The target is a type II toxin-antitoxin system mRNA interferase toxin of the RelE/StbE family, from the DPANN group.

Target sequence: MYKIILKERALRFFSKLDKLPQKIIGKKIEKLKDNPRLGKPLTGPFSGLWSLRIEKYRCIYAINDNELIVVVIEIGHRKNIY

Starting nanobody, numbered sequentially along the chain: QVQLQESGGGLVQPGGSLRLSCAASGRILRFAPMSWFRQAPGKEREFVATASWNGKSTFYADSVQGRFTVSRDNAKNTVYLQMNSLKPEDTAVYYCAIGESVLRRREYDYWGQGTQVTVSS

Predicted complex (target, then binder):
């Protein structure tokens, strides 16, 4: 089972959300503990990172299999680009 | 803030080689790709190459594929561009760039000052 760590940018975004979005996002991110590859791998310049869609939000993360850690790098709205 | 400093440019004959470096300092964006761009006089800036955040994947513009190699040393927070078989059309100011957000793709927040590469007889 993996542990979840939110980096500064992700934590700042998460902390500013209302309670309902926090619950929805938190619930989906918790699933990464059992299945860190639940999202889709990114390609191109961001290869080696992963993207998890959560309704109108997106979570960018990295997987450290050696330490069994998922590092959540960024959480945000689906602003402009897919 | 992130500061980017390019070096290694110069004057070289056609067929020659140069190695550019771009050192990042200040706030370190560990999970960001580092990219090279170039701009010749009177032309639009164009993409050259990218190294992924961990250096395991690289991508090149068609015009440089097979001649240029990008690499990075994360311990030194530095990206390199090895340019071989240089042609006059490679003459440009070369810039390195890094973006703060993964979600806002193709947005580069920080740019170096550029280093001139001139390929001439």
């Amino acid at each position: 089972m993996y542990k979840i760590i939110l980096k500064e940018r992700a934590l700042r975004f998460f902390s500013k959300l209302d309670k309902l979005p926090q619950k929805i996002i938190g619930k989906k991110i918790e699933k990464l503990k059992d299945n860190p590859r639940l999202g889709k791998p990114l390609t191109g310049p961001f290869s080696g990172l992963w993207s998890l869609r959560i309704e109108k939000y997106r979570c960018i993360y990295a997987i450290n299999d050696n330490e069994l850690i998922v590092v959540v790098i960024e959480i945000g709205h689906r602003k402009n680009i897919y | 803030q992130v500061q980017l400093q390019e070096s290694g440019g110069g004057l070289v004959q056609p067929g020659g080689s140069l190695r550019l470096s771009c050192a990042a300092s200040g706030r370190i964006l560990r999970f960001a790709p580092m990219s090279w761009f170039r701009q010749a006089p009177g032309k639009e800036r164009e993409f050259v190459a990218t190294a992924s955040w961990n250096g395991k994947s690289t991508f090149y513009a068609d015009s440089v594929q097979g001649r240029f190699t990008v690499s990075r040393d994360n311990a030194k927070n530095t990206v390199y561009l090895q340019m071989n078989s240089l042609k006059p059309e490679d003459t440009a100011v070369y810039y390195c760039a890094i973006g703060e957000s993964v979600l806002r793709r193709r947005e580069y927040d920080y740019w170096g000052q550029g280093t001139q590469v001139t390929v001439s007889s």

Every structure and binding outcome here is a computed prediction, and none has been measured.

The predicted affinity of the F31Y+E100D mutant comes out ahead of the starting design, making it the incumbent. In CDR1, F31 rests on target I73, whereas Y31 also reaches L49 and A62. In CDR3, D100 trades a salt bridge with target R9 for a backbone hydrogen bond. Broader hydrophobic packing may explain the gain, but the replacements come together.

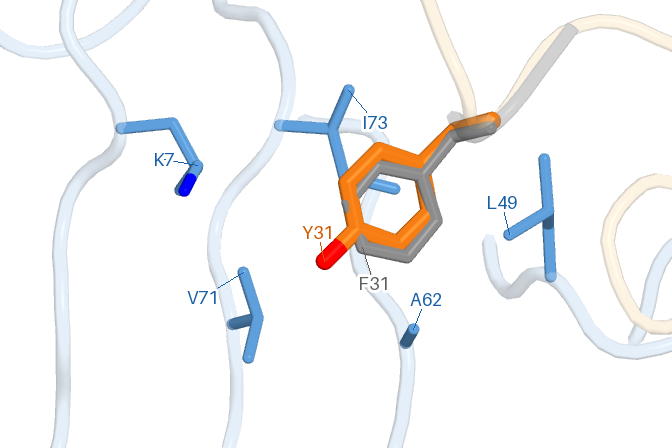
F31Y beside target L49, A62 and I73, with the old side chain gray, the new one orange and target residues blue. Here and below, any dashes link polar atoms that lie close in one sampled model; the text goes by what most predictions agree on, which may be fewer bonds.

With S57Y+R105G in place, the binder is predicted to underperform the incumbent by far. In CDR2, Y57 lies against target S47 and G48 but lacks serine's hydrogen bond to S47. In CDR3, R105 packs on target L42 and F46, while glycine only grazes F46. That packing may be worth more than relief from the like charge of nearby target R58.

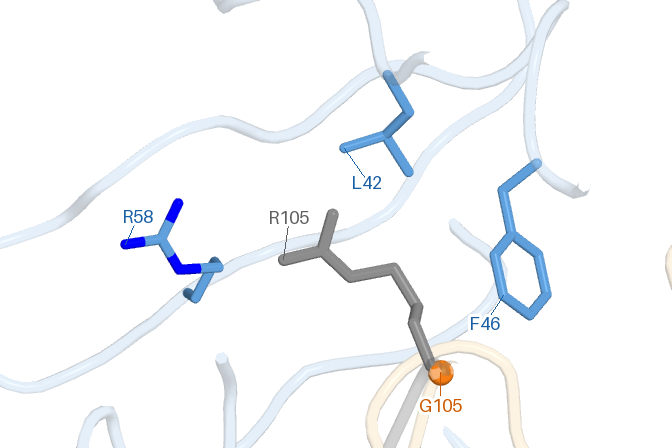
R105G beside target L42, F46 and R58.

On the matter of Y31I+S57G+D100N+L103F, predicted binding suffers badly. No reliable pose emerges, so the new contacts are unknown. The replacements disturb Y31's packing, both S57's and D100's hydrogen bonding, and the CDR3 leucine that sits on target R58, I60 and E74. Blame cannot be assigned among them.

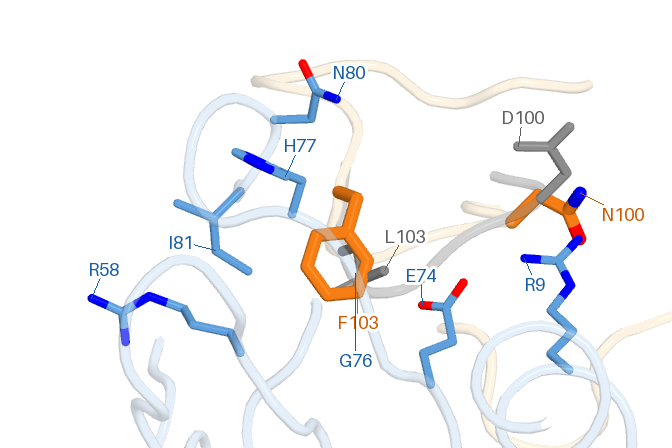
L103F and D100N beside target R9, R58 and E74.

Against the incumbent, the L29N+L103Q mutant loses on predicted affinity. In CDR1, L29 only brushes target I73 and E74, and N29 makes no lasting contact. Q103 keeps target I60 and E74, adding I81 and a backbone hydrogen bond to E74, but leaves R58. A polar amide may suit this partly hydrophobic site poorly.

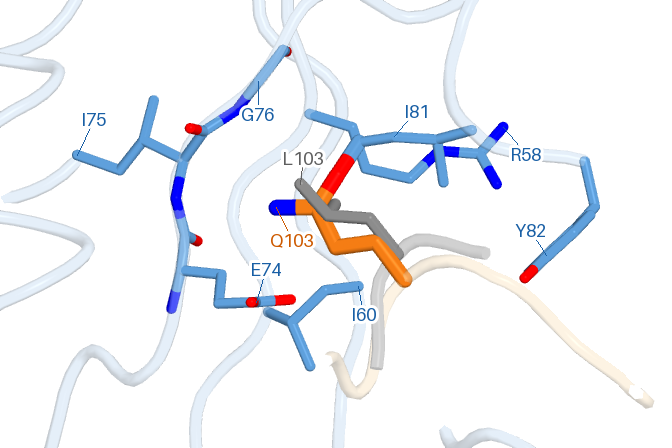
L103Q beside target R58, I60, E74 and I81.

The computed affinity of L103I+R105P falls behind the incumbent's. I103 gains target I75, I81 and a backbone hydrogen bond to E74, yet it too leaves R58. P105 keeps target F46 but loses L42. The new contacts apparently fail to compensate for the old ones.

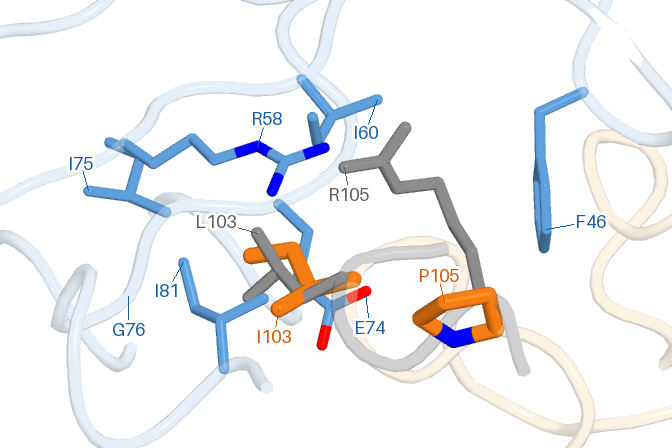
L103I and R105P beside target F46, R58, I60 and I75.

With P33R+F59L in place, the binder roughly matches the incumbent in prediction and is not carried forward. In CDR1, R33 retains proline's contact with target F46 but not P45. In CDR2, L59 merely skims target P45, where phenylalanine covers G44 and P45. Gains elsewhere, including Y31 reaching target V71, may offset these losses.

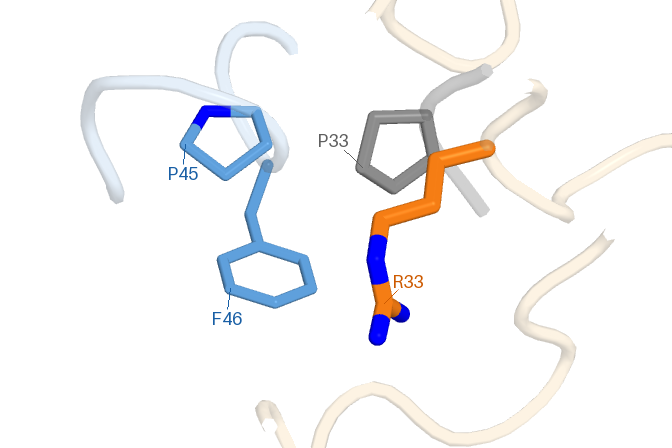
P33R beside target P45 and F46.

For Y31I+F59T, modelled binding suffers severely, and the complex cannot be placed with confidence. Both replacements exchange an aromatic ring for a smaller, branched side chain. Plausibly these cannot cover target L49, A62 and I73 on one side, or G44 and P45 on the other.

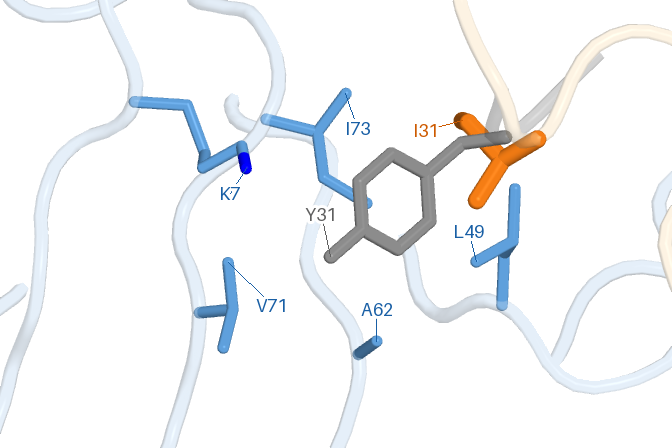
Y31I beside target L49, A62 and I73.

Against the incumbent, V102H+L103W loses heavily on predicted affinity, with no dependable pose. In CDR3, V102 nestles among target F46, L49, I60, I73 and E74 and makes a backbone hydrogen bond to E74, with L103 alongside. Adjacent rigid rings may be too bulky here.

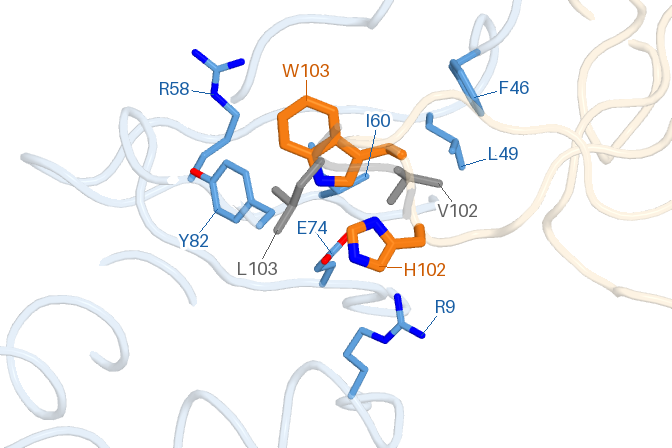
V102H and L103W beside target F46, L49, I60 and E74.

The expected affinity of S52D+L103M comes out far behind the incumbent's, again without a trustworthy pose. S52 in CDR2 lightly touches target P45 and S47, so aspartate could put a poorly solvated charge against that loop. Methionine alters the side chain facing target R58, I60 and E74. This mutant alone cannot separate the effects.

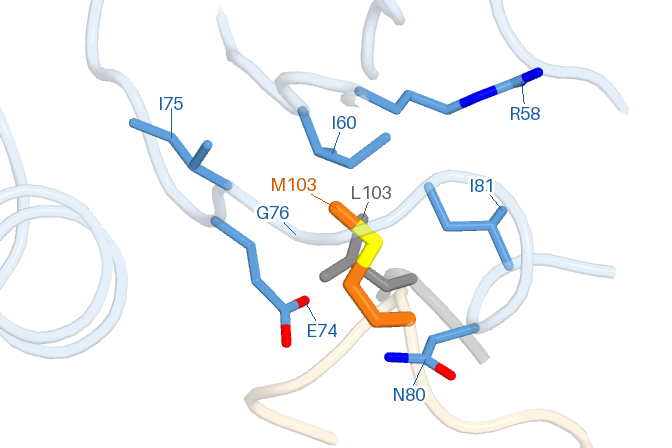
L103M beside target R58, I60 and E74.

With L29N+L103M in place, the binder is predicted to outperform the incumbent and succeeds it. N29, like leucine, only brushes the target. M103 keeps target R58, I60 and E74 while adding G76, I81 and a backbone hydrogen bond to E74. Comparison with L29N+L103Q isolates methionine's advantage over glutamine, probably that of a flexible, nonpolar chain. It also casts suspicion on S52D in the previous mutant.

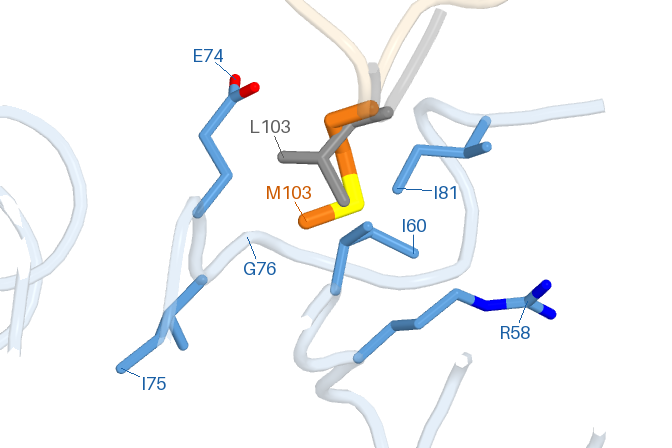
L103M beside target R58, I60, E74, G76 and I81.

As for V102P+R105N, predicted binding suffers relative to the incumbent, and the pose shifts. P102 touches target L42, F46 and I60 but gives up L49, I73 and E74. Proline has no backbone NH to donate, which may explain the missing hydrogen bond to E74. N105 keeps none of arginine's packing.

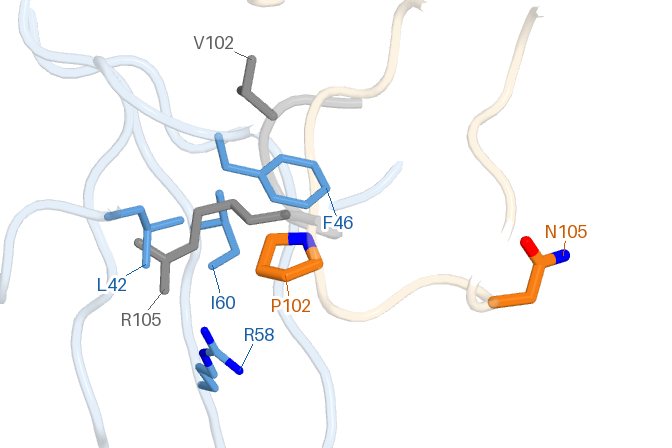
V102P and R105N beside target L42, F46 and I60, with the old binder laid onto the new pose.

Against the incumbent, P33I+S101E+R105S+R106G loses by a wide predicted margin and yields no credible pose. In CDR3, S101 hydrogen-bonds to target E74, so glutamate there could repel its partner. The packing of P33 and R105 around target F46 is also at risk, whereas R106 has no stable contact to lose.

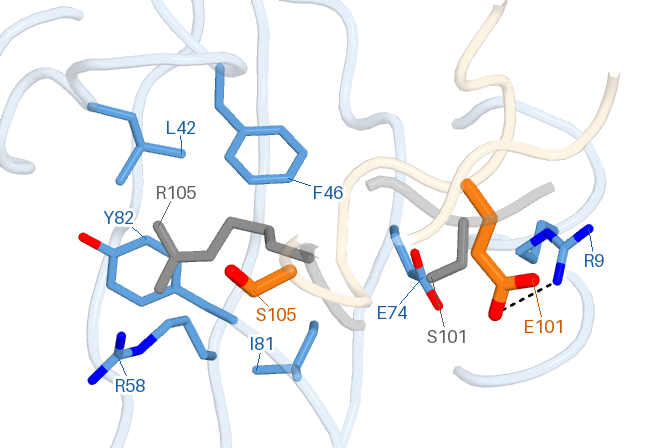
R105S and S101E beside target L42, F46 and E74.

The modelled affinity of V102S+R105I lands far behind the incumbent's, and its pose is unresolved. Serine puts a small polar group where valine meets a hydrophobic patch, and isoleucine may lack arginine's reach toward target L42 and F46. Either could be responsible.

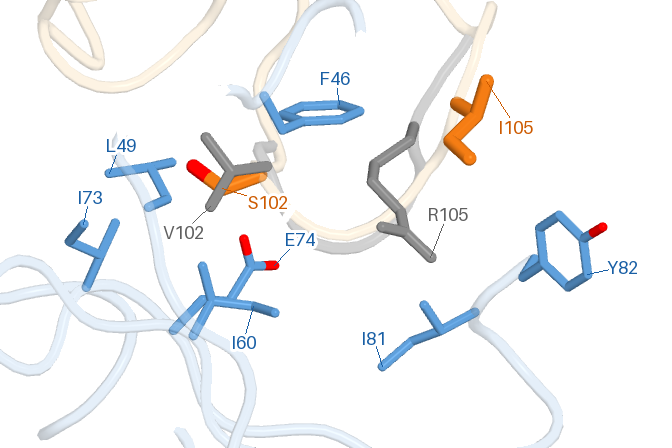
V102S and R105I beside target F46, L49 and I60.

With P33A+R105H in place, the binder is expected to underperform the incumbent greatly. No convincing pose is available to explain why. Both original residues lean on target F46, so changing them together may weaken the hold on that ring.

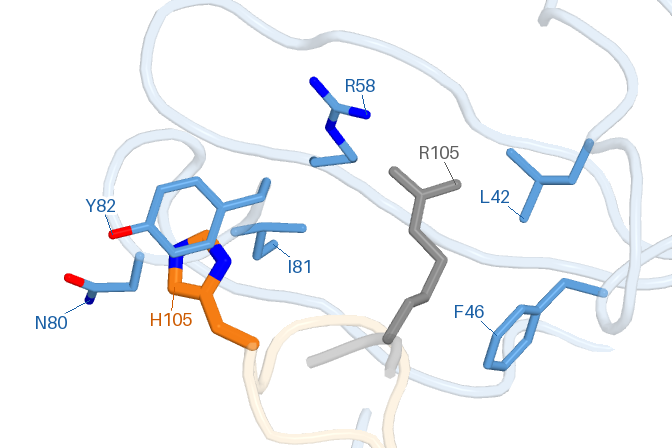
R105H beside target L42, F46 and R58, with the mutant laid onto the earlier design's pose.

On the matter of G99P+E107M, predicted binding improves, and this mutant becomes the incumbent. Neither original CDR3 residue holds the target, nor does M107, but P99 packs on target F46. Binder F47, in the framework, now meets target P45, and binder T50 hydrogen-bonds to that residue's backbone, although P33 leaves it. Proline may add packing while stiffening CDR3, but its share is not isolated.

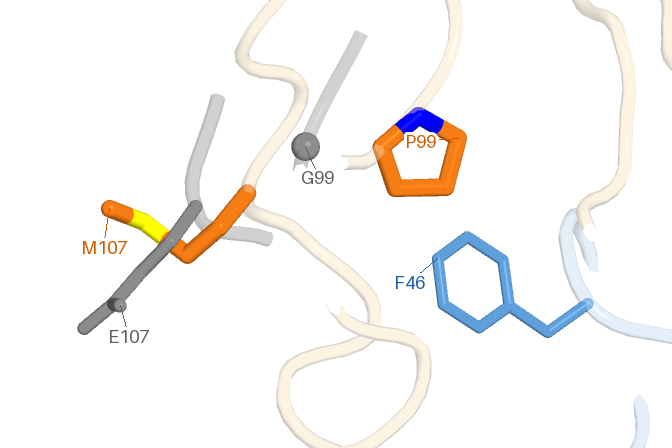
G99P and E107M, with target F46.

Against the incumbent, S57N+F59G loses badly on computed affinity. N57 rests on target S47 much as serine now does, but G59 abandons target G44 and P45. Binder F47 and Y108 also lose target P45 and F46, respectively. Removing the ring probably loosens the grip on this whole loop.

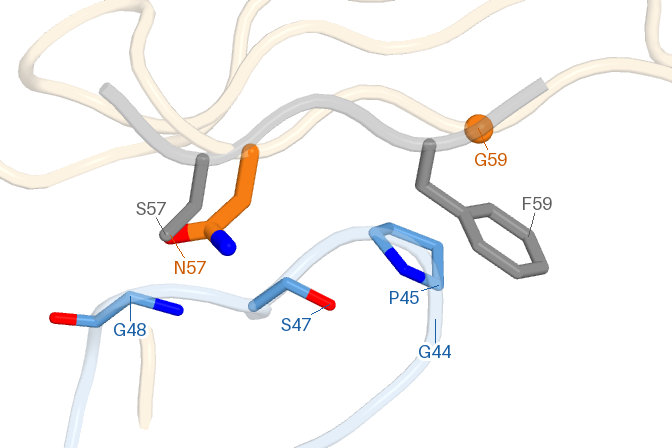
S57N and F59G beside target G44, P45 and S47.

The predicted affinity of S101G+Y108D trails the incumbent's. G101 lacks the hydroxyl that can hydrogen-bond to target E74, and only skims R9 and E74. D108, in CDR3, loses tyrosine's packing on target F46. Each replacement removes a contact, so both may contribute.

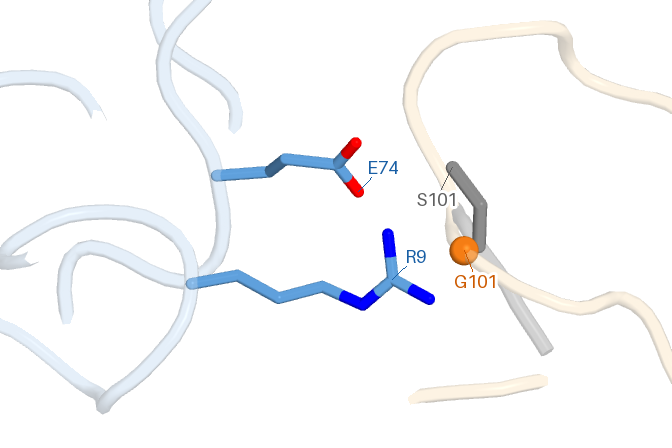
S101G beside target R9 and E74.

With T50S+N54D+V102M+R106D in place, the binder outperforms the incumbent in prediction and is carried forward. In CDR2, S50 preserves threonine's packing and hydrogen bond at target P45, while position 54 stays clear of the target. M102 keeps target L49, I60 and the backbone hydrogen bond to E74, but sheds valine's other packing. D106 newly touches target P45. With losses as well as gains, the contacts do not clearly explain the result.

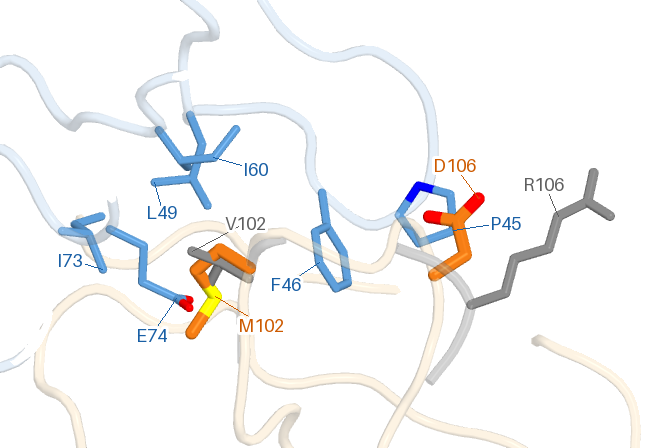
V102M and R106D beside target P45, L49, I60 and E74.

For P33Q+S35N, predicted binding suffers greatly against the incumbent. Q33 keeps target F46, adds L49 and hydrogen-bonds to the backbone of P45 and S47. Position 35 in CDR1 grazes target P45 either way. Meanwhile M103 loses a backbone hydrogen bond to target R58, and Y108 leaves F46. The new polar contacts may come at the expense of CDR3's fit.

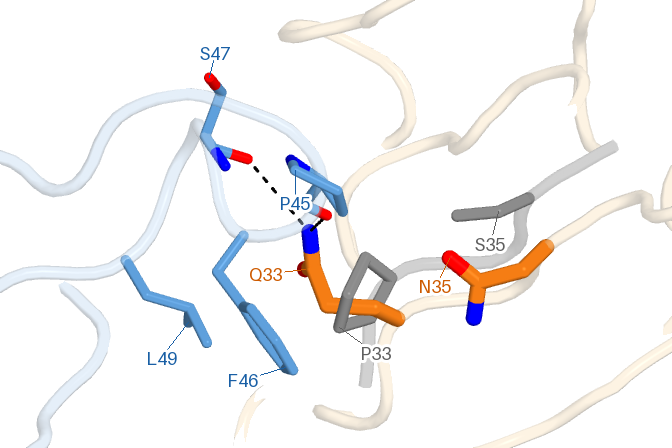
P33Q and S35N beside target P45, F46, S47 and L49.

The best design overall carries L29N+F31Y+T50S+N54D+G99P+E100D+V102M+L103M+R106D+E107M. Its predicted binding is far better than the starting design's, and its modelled interface is confident.

Final sequence: QVQLQESGGGLVQPGGSLRLSCAASGRINRYAPMSWFRQAPGKEREFVASASWDGKSTFYADSVQGRFTVSRDNAKNTVYLQMNSLKPEDTAVYYCAIPDSMMRRDMYDYWGQGTQVTVSS

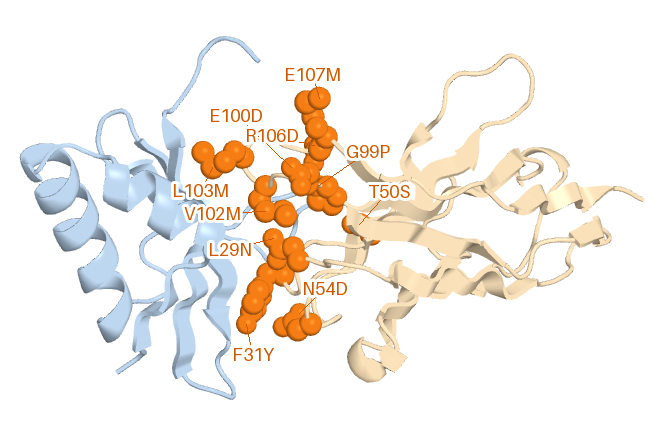
The final complex, with the target pale blue, the binder pale orange and side chains that differ from the start as orange spheres.

The predictions favor a binder that wraps the target's G44 to S47 loop with rings: F47, F59, P33, P99 and Y108, supported by a hydroxyl at position 50. Aromatic Y31 and W53 cover the neighboring target surface around A62, N64, V71 and I73. At binder positions 102 and 103, the preference is for nonpolar, nonaromatic side chains against target L49, R58, I60 and E74, with methionine at both in the best design. Polar anchors complete the interface: binder S101 and the backbone of 102 meet target E74, while D100 and R27 form salt bridges with target R9 and E8, respectively.

The predictions disfavor rings or polar side chains at binder positions 102 and 103, isoleucine at 31, very small residues at 59, and acids at 52 or 101. Every mutant replacing S57 or R105 fares worse, and none replacing P33 does better. Because replacements always come in combination, these are tendencies, and they favor preserving the existing packing over adding contacts that displace it.